Client: A phenylalanine stands out in a loop of my target, a PemK/MazF family toxin from Caulobacteraceae. How can a nanobody fit around it?

Target: MTPARGEIWVVAEKGPYTNKPRPALLIQAEGLDDHASLQFCLITSDPEARQDVFFRLPVEPTEANGLEAASTIQIDKVVTIRRDRVQTRCGVLEETLLGEVNAALIAFQGLG

Starting nanobody: EVQLVESGGGLVQAGGSLRLSCVASGITSNLEFMAWYRQPPGNERDWVATIVLEYTLAADSVKGRFTVSRDNAKNTLYLQMNSLEPEDTATYYCWDRFRRIWGQGTLVTVSS

Computed backbone of the complex, before any changes:
Amino acid sequence: MTPARGEIWVVAEKGPYTNKPRPALLIQAEGLDDHASLQFCLITSDPEARQDVFFRLPVEPTEANGLEAASTIQIDKVVTIRRDRVQTRCGVLEETLLGEVNAALIAFQGLG
Amino acid sequence: EVQLVESGGGLVQAGGSLRLSCVASGITSNLEFMAWYRQPPGNERDWVATIVLEYTLAADSVKGRFTVSRDNAKNTLYLQMNSLEPEDTATYYCWDRFRRIWGQGTLVTVSS
């Protein structure tokens, strides 16, 4: 199954203390490359990640998005993950919120 | 208390233009993350366009026809709608992402 933009996947992230799987929002454009890797915005349920800034977007769990808890999409935390580190699809982000994510990405990365 | 008040809706013929306004009243200091949504009769509320800082993004269905803009001196968000089609008929709502408040909406009816 080929991951698609706007889907939420469980990905393995390497770090100095953990290689713990976590949900991430796929933001890479579709059909551009068959690269070995994909780009995601990390999603976290950590309350400290929630801030009233344009690059931290709260998201509530729904059946469609498959999140288990109130979470934050971190526009400022874009990661590149190898395809073999992309594990299970949790769901799909709602189109209305994806529009806001796209606008926040444009703003955060200065693409206008 | 902060309120959003939309205006500028009405009846317009297909191919016409209309400019919606959303005035933020009360104590407000930040309209950095604002959006327009619309709810067609009998349907769910759909995303139309978003402005984050000075960056804008519009839904594919209105791209090239609708433009969102902001006048911070007047605490006003605008939606310029050109080349209107009957499918654009909806109640249009202003959304303040940071304060999580909606306006009461303004009805746009596009006749054939």

Consultant: All structures and binding outcomes here are computed, and none has been measured. Numbering runs sequentially along each chain, without an antibody scheme. That phenylalanine is target F54, and the site extends across a strand carrying P58 to a helix running through E100, A103 and A107. Each round modifies the working design, the best so far, and every substitution is in the nanobody.

Client: What about Y55D+R100Y? In CDR2, Y55 covers target I106, A107 and the tail. In CDR3, R100 lies against target P58, near the like-charged R50.

Consultant: It underperforms in silico, with no reliable placement on the target. Aspartate probably suits that nonpolar patch poorly, though the substitutions aren't separated.

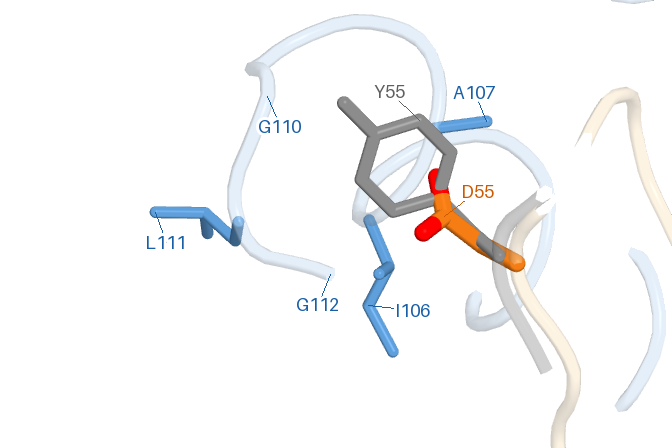
Y55D beside target I106, A107 and L111, with the old side chain gray, the new one orange and target residues blue. Here and below, any dashes link polar atoms that lie close in one sampled model; the description keeps to bonds found in a majority of the models.

Client: And L57I+F98L+R100K? CDR2's L57 touches target N102, A103 and I106, CDR3's F98 meets target D52, V53 and F54, and R100 adjoins target P58.

Consultant: That is a predicted loss. The binding geometry becomes uncertain, so contacts can't identify which of these conservative changes matters.

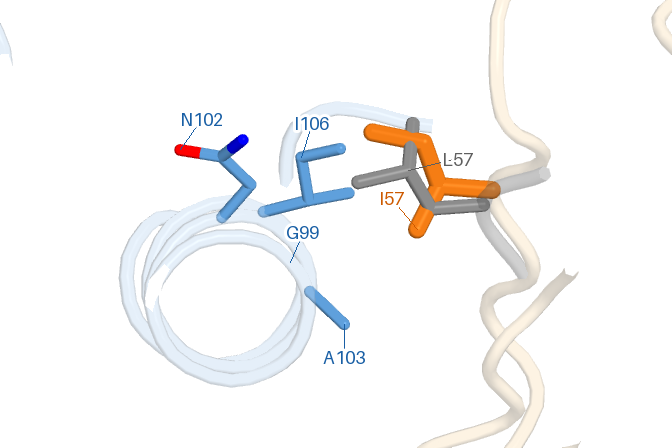
L57I beside target N102, A103 and I106.

Client: Take N30S+L57F+F98L. N30, in CDR1, has no steady contact, while L57 meets the target helix and F98 the target loop.

Consultant: This outperforms in silico and becomes the working design. S30 remains free, F57 rests on target A103 and I106, and L98 keeps its loop contacts. Nanobody E32 now hydrogen-bonds to target F54's backbone, while framework Y37 loses its bond to target E100. The loop may be seated better, but no substitution can claim sole credit.

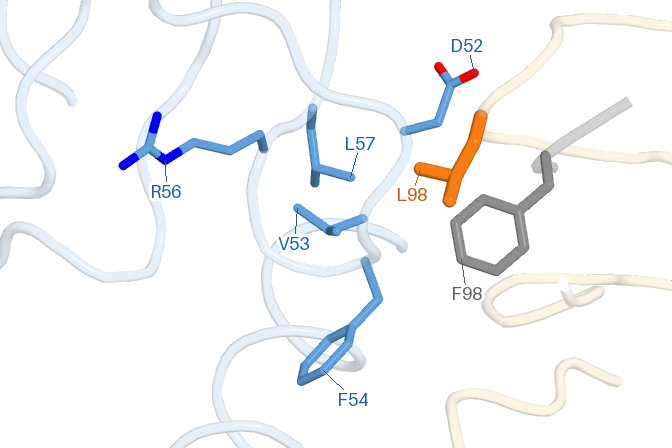
F98L beside target D52, V53 and F54.

Client: E32D+L53Y+L98E? E32 in CDR1 and L53 in CDR2 both touch target F54, and L98 lies along target D52 to F54.

Consultant: The predicted loss is large, leaving no trustworthy arrangement. Aspartate may fall short of the backbone, glutamate may repel target D52, or tyrosine may crowd the ring.

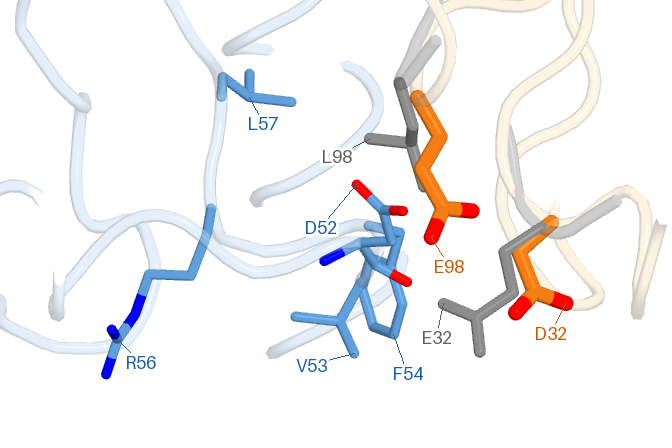
L98E+E32D, overlaid on the earlier design's pose, near target D52, V53 and F54.

Client: What about L53I alone, where leucine touches target F54?

Consultant: It brings a predicted gain and is carried forward. Isoleucine touches the same residue, so contacts don't explain it, though its branching may fit the ring better.

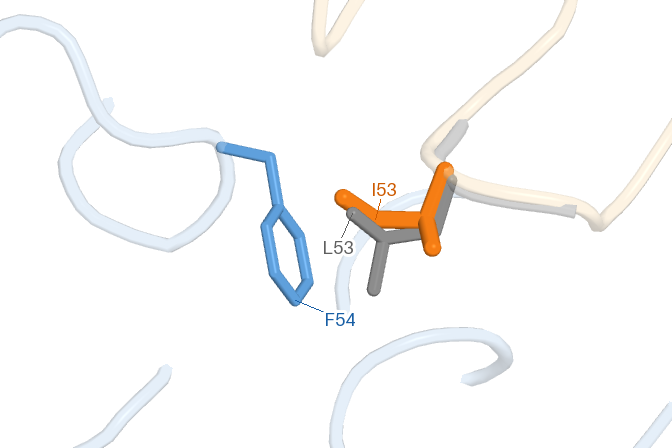
L53I beside target F54.

Client: E32Y replaces the glutamate that leans on target F54 and bonds to its backbone. What happens?

Consultant: It underperforms badly in silico, and the complex can't be modelled reliably. A bulky ring probably cannot reproduce glutamate's backbone bond.

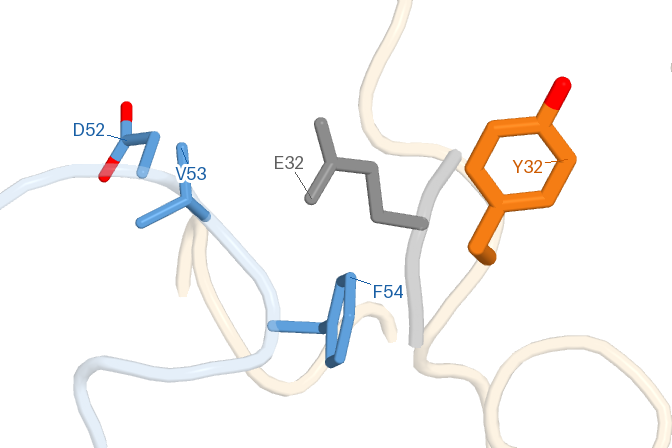
E32Y beside target D52, V53 and F54.

Client: And R99H, where the CDR3 arginine only grazes target D52?

Consultant: There is a large predicted loss. Histidine touches and hydrogen-bonds to target D52, so the contacts don't account for it. Losing a long, positively charged side chain might.

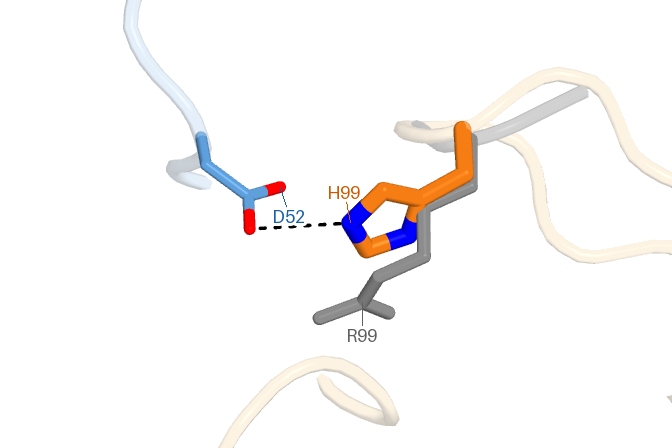
R99H beside target D52.

Client: F33Y+R97K? CDR1's F33 touches target F54, L57 and E100. CDR3's R97 bonds to target P58's backbone and forms a salt bridge with target E100.

Consultant: The pair underperforms severely in silico, with no dependable pose. Lysine may be unable to link both partners as arginine does, or the added hydroxyl may crowd the interface.

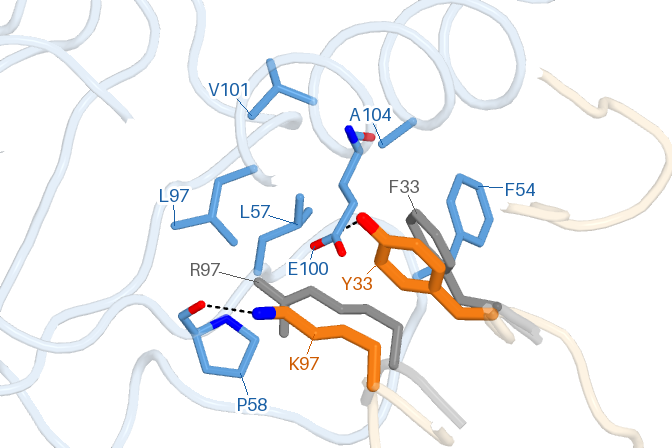
F33Y+R97K among target F54, L57, P58 and E100.

Client: Consider I53F+F57V+R99V. I53 touches target F54, F57 covers target A103 and I106, and R99 skims target D52.

Consultant: A large predicted loss follows, and the placement is unresolved. Extra bulk at 53, reduced helix coverage at 57 and lost charge at 99 could each contribute.

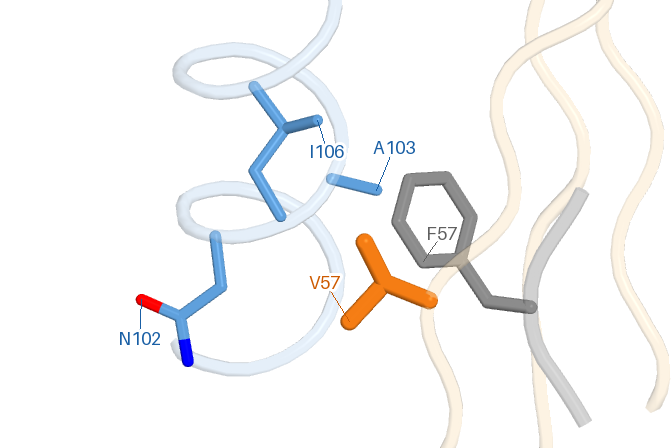
F57V beside target N102, A103 and I106.

Client: What of E32G+R97K, replacing the residues bonded to the backbones of target F54 and P58?

Consultant: It falls far behind in silico, without a credible bound model. Glycine cannot make a side-chain bond, and lysine offers fewer donors than arginine, so both anchors may weaken.

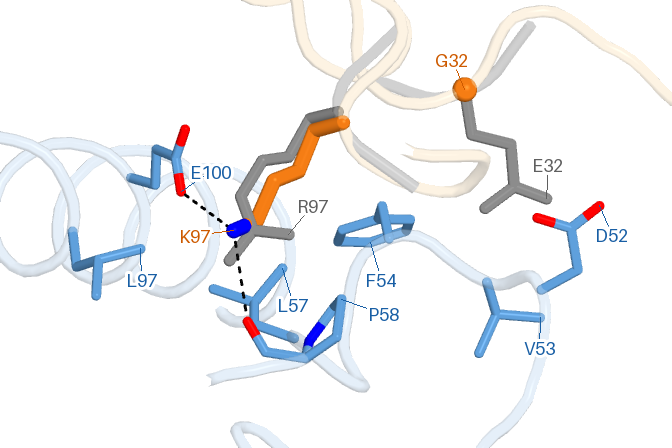
R97K+E32G near target F54, P58 and E100.

Client: F33L+R97S? F33 spans target F54, L57 and E100, and R97 links target P58 and E100.

Consultant: This gives a predicted loss. L33 retains only target L57. S97 hydrogen-bonds to target E100 but no longer reaches P58, and nanobody R100 switches its salt bridge from target E60 to E100. That rearrangement may only partly replace R97.

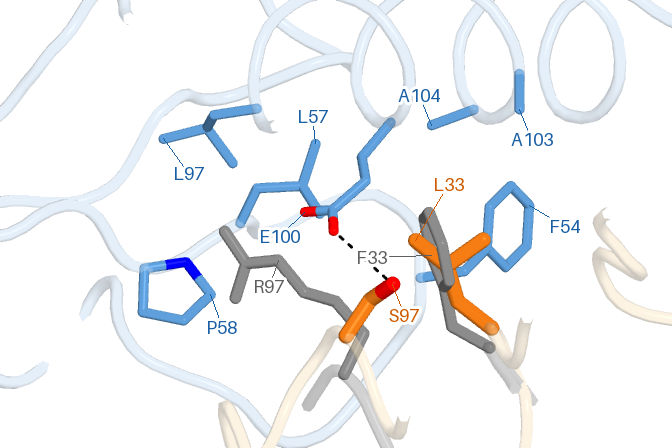
F33L+R97S among target F54, L57, P58 and E100.

Client: And F33V alone, at that position against target F54, L57 and E100?

Consultant: It outperforms in silico and joins the working design. Valine touches only target F54. Nanobody V52 shifts from target A107 to A104, I53 reaches target A107, and framework W47 meets target T96. Some neighboring contacts go, but the smaller residue may let the surfaces settle together.

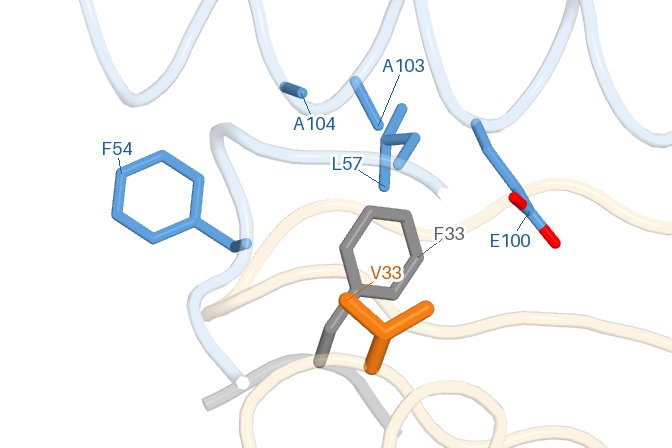
F33V beside target F54, L57 and E100.

Client: Y55G removes the ring lying over target A103, I106, A107 and G112. How does that fare?

Consultant: The predicted loss is large, and no pose is convincing. Glycine probably leaves that nonpolar patch uncovered and loosens CDR2.

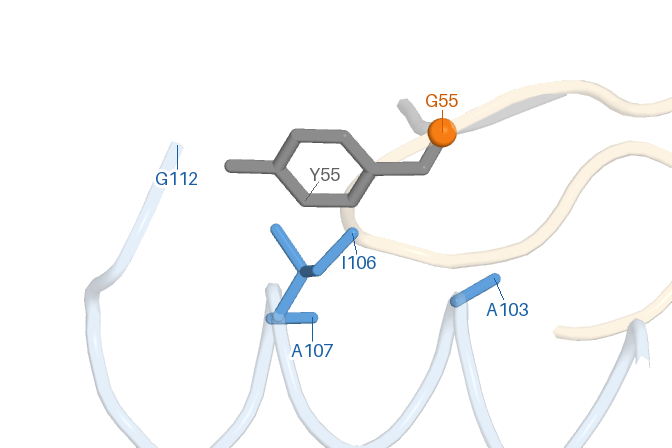
Y55G, overlaid on the earlier design's pose, near target A103, I106 and A107.

Client: Y55I+R100Y? Y55 covers that same patch, while R100 pairs with target E60 but sits near target R50.

Consultant: Together they yield a predicted gain, and both are kept. I55 holds target A103 and I106. Y100 rests on target P58 and hydrogen-bonds to E60, and nanobody L98's backbone bonds to target R50. Relieving charge repulsion while preserving nonpolar cover plausibly helps. R100Y also accompanied Y55D, which hints that aspartate was the problem there, although the backgrounds differ.

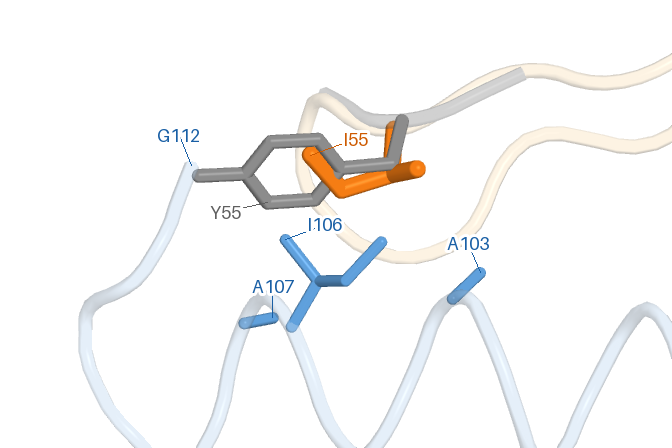
Y55I beside target A103, I106 and A107.

Client: What about R97N alone, at the link between target P58 and E100?

Consultant: It underperforms by a wide margin in silico. Asparagine hydrogen-bonds to target E100 but loses the salt bridge and the hold on P58. A new salt bridge from nanobody R99 to target D52 apparently cannot replace arginine's reach and charge here.

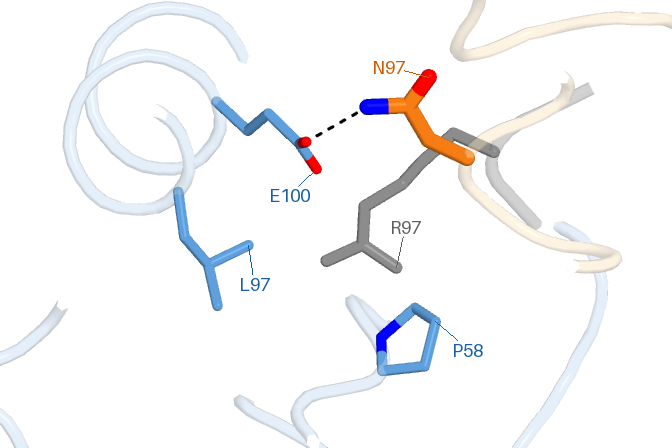
R97N beside target P58 and E100.

Client: I53W+L98Y? I53 touches target F54 and A107, and L98 meets target R50, D52, V53 and P58.

Consultant: The result is a predicted loss. Both keep their partners, and Y98 adds bonds to the target backbone at V53, F54 and R56. The contacts leave this unexplained, though larger rings might introduce strain.

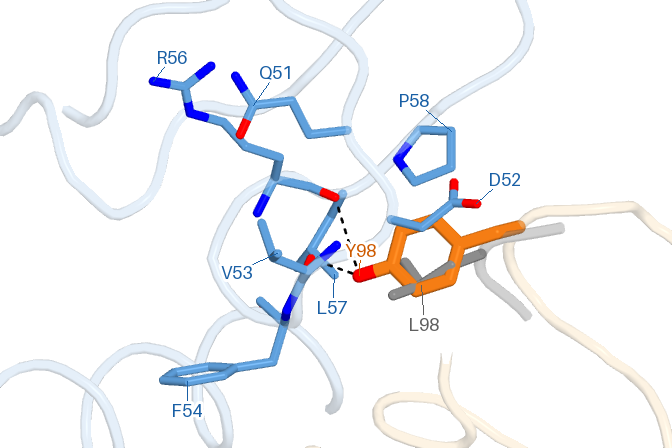
L98Y beside target D52, V53, F54, R56 and P58.

Client: And F57W? The phenylalanine now lies on target G99, E100 and A103.

Consultant: It underperforms in silico. Tryptophan touches the same residues, so the cause is unclear, but it may be oversized for this stretch of helix.

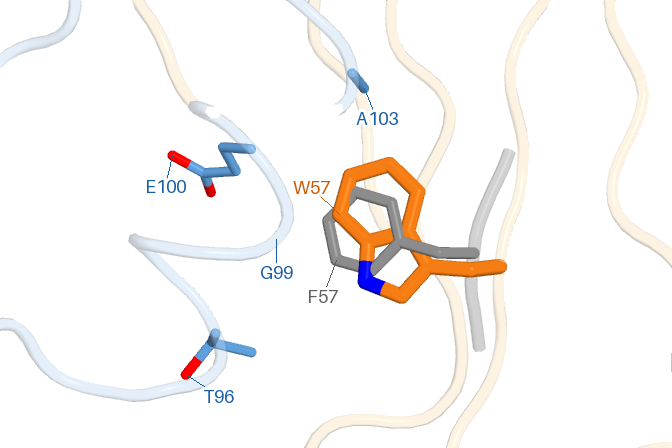
F57W beside target G99, E100 and A103.

Client: R99K, where arginine brushes target R50 and D52?

Consultant: The prediction is essentially unchanged, so the working design keeps arginine. Lysine forms a salt bridge with target D52. A long, positive side chain seems sufficient, consistent with the losses involving histidine and valine.

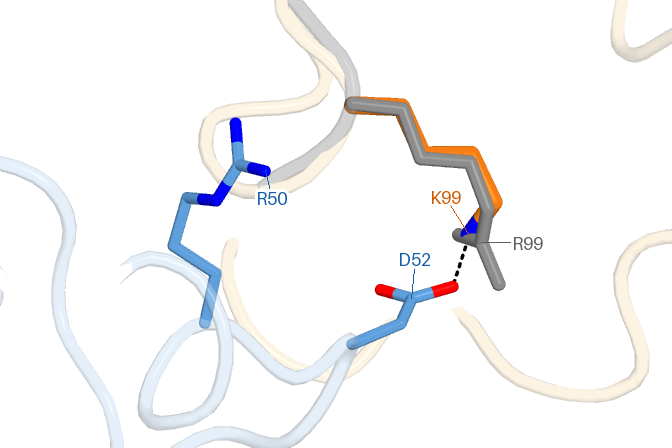
R99K beside target R50 and D52.

Client: Which design comes out best overall?

Consultant: The one carrying N30S+F33V+L53I+Y55I+L57F+F98L+R100Y. It far outperforms the start in silico, with a confidently modelled interface.

Final nanobody: EVQLVESGGGLVQAGGSLRLSCVASGITSSLEVMAWYRQPPGNERDWVATIVIEITFAADSVKGRFTVSRDNAKNTLYLQMNSLEPEDTATYYCWDRLRYIWGQGTLVTVSS

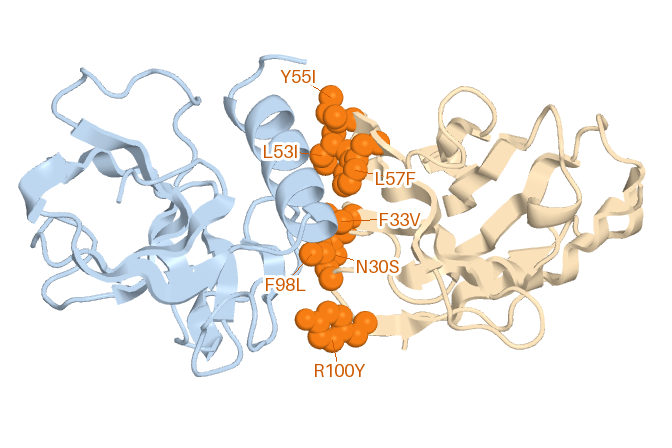
The whole final complex, with the target pale blue, the nanobody pale orange and side chains that differ from the start as orange spheres.

Client: So what does this target want from a binder?

Consultant: The predictions favor compact nonpolar residues around target F54, namely nanobody V33, V52 and I53, with E32 bonding to its backbone. R97 should link target P58 and E100, since every variant replacing it loses ground. Nanobody I55 and F57 cover the helix around target A103, while L98 and Y100 flank target P58, with the tyrosine reaching target E60. These last four arrived in combinations, so their individual contributions are less certain. Position 99 favors arginine or lysine.

The predictions argue against tyrosine at 32, glycine at 55, tryptophan at 57 and histidine at 99. Less firmly, they disfavor acids at 55 or 98 and aromatic rings at 53. Extra hydrogen bonds alone do not ensure a predicted gain.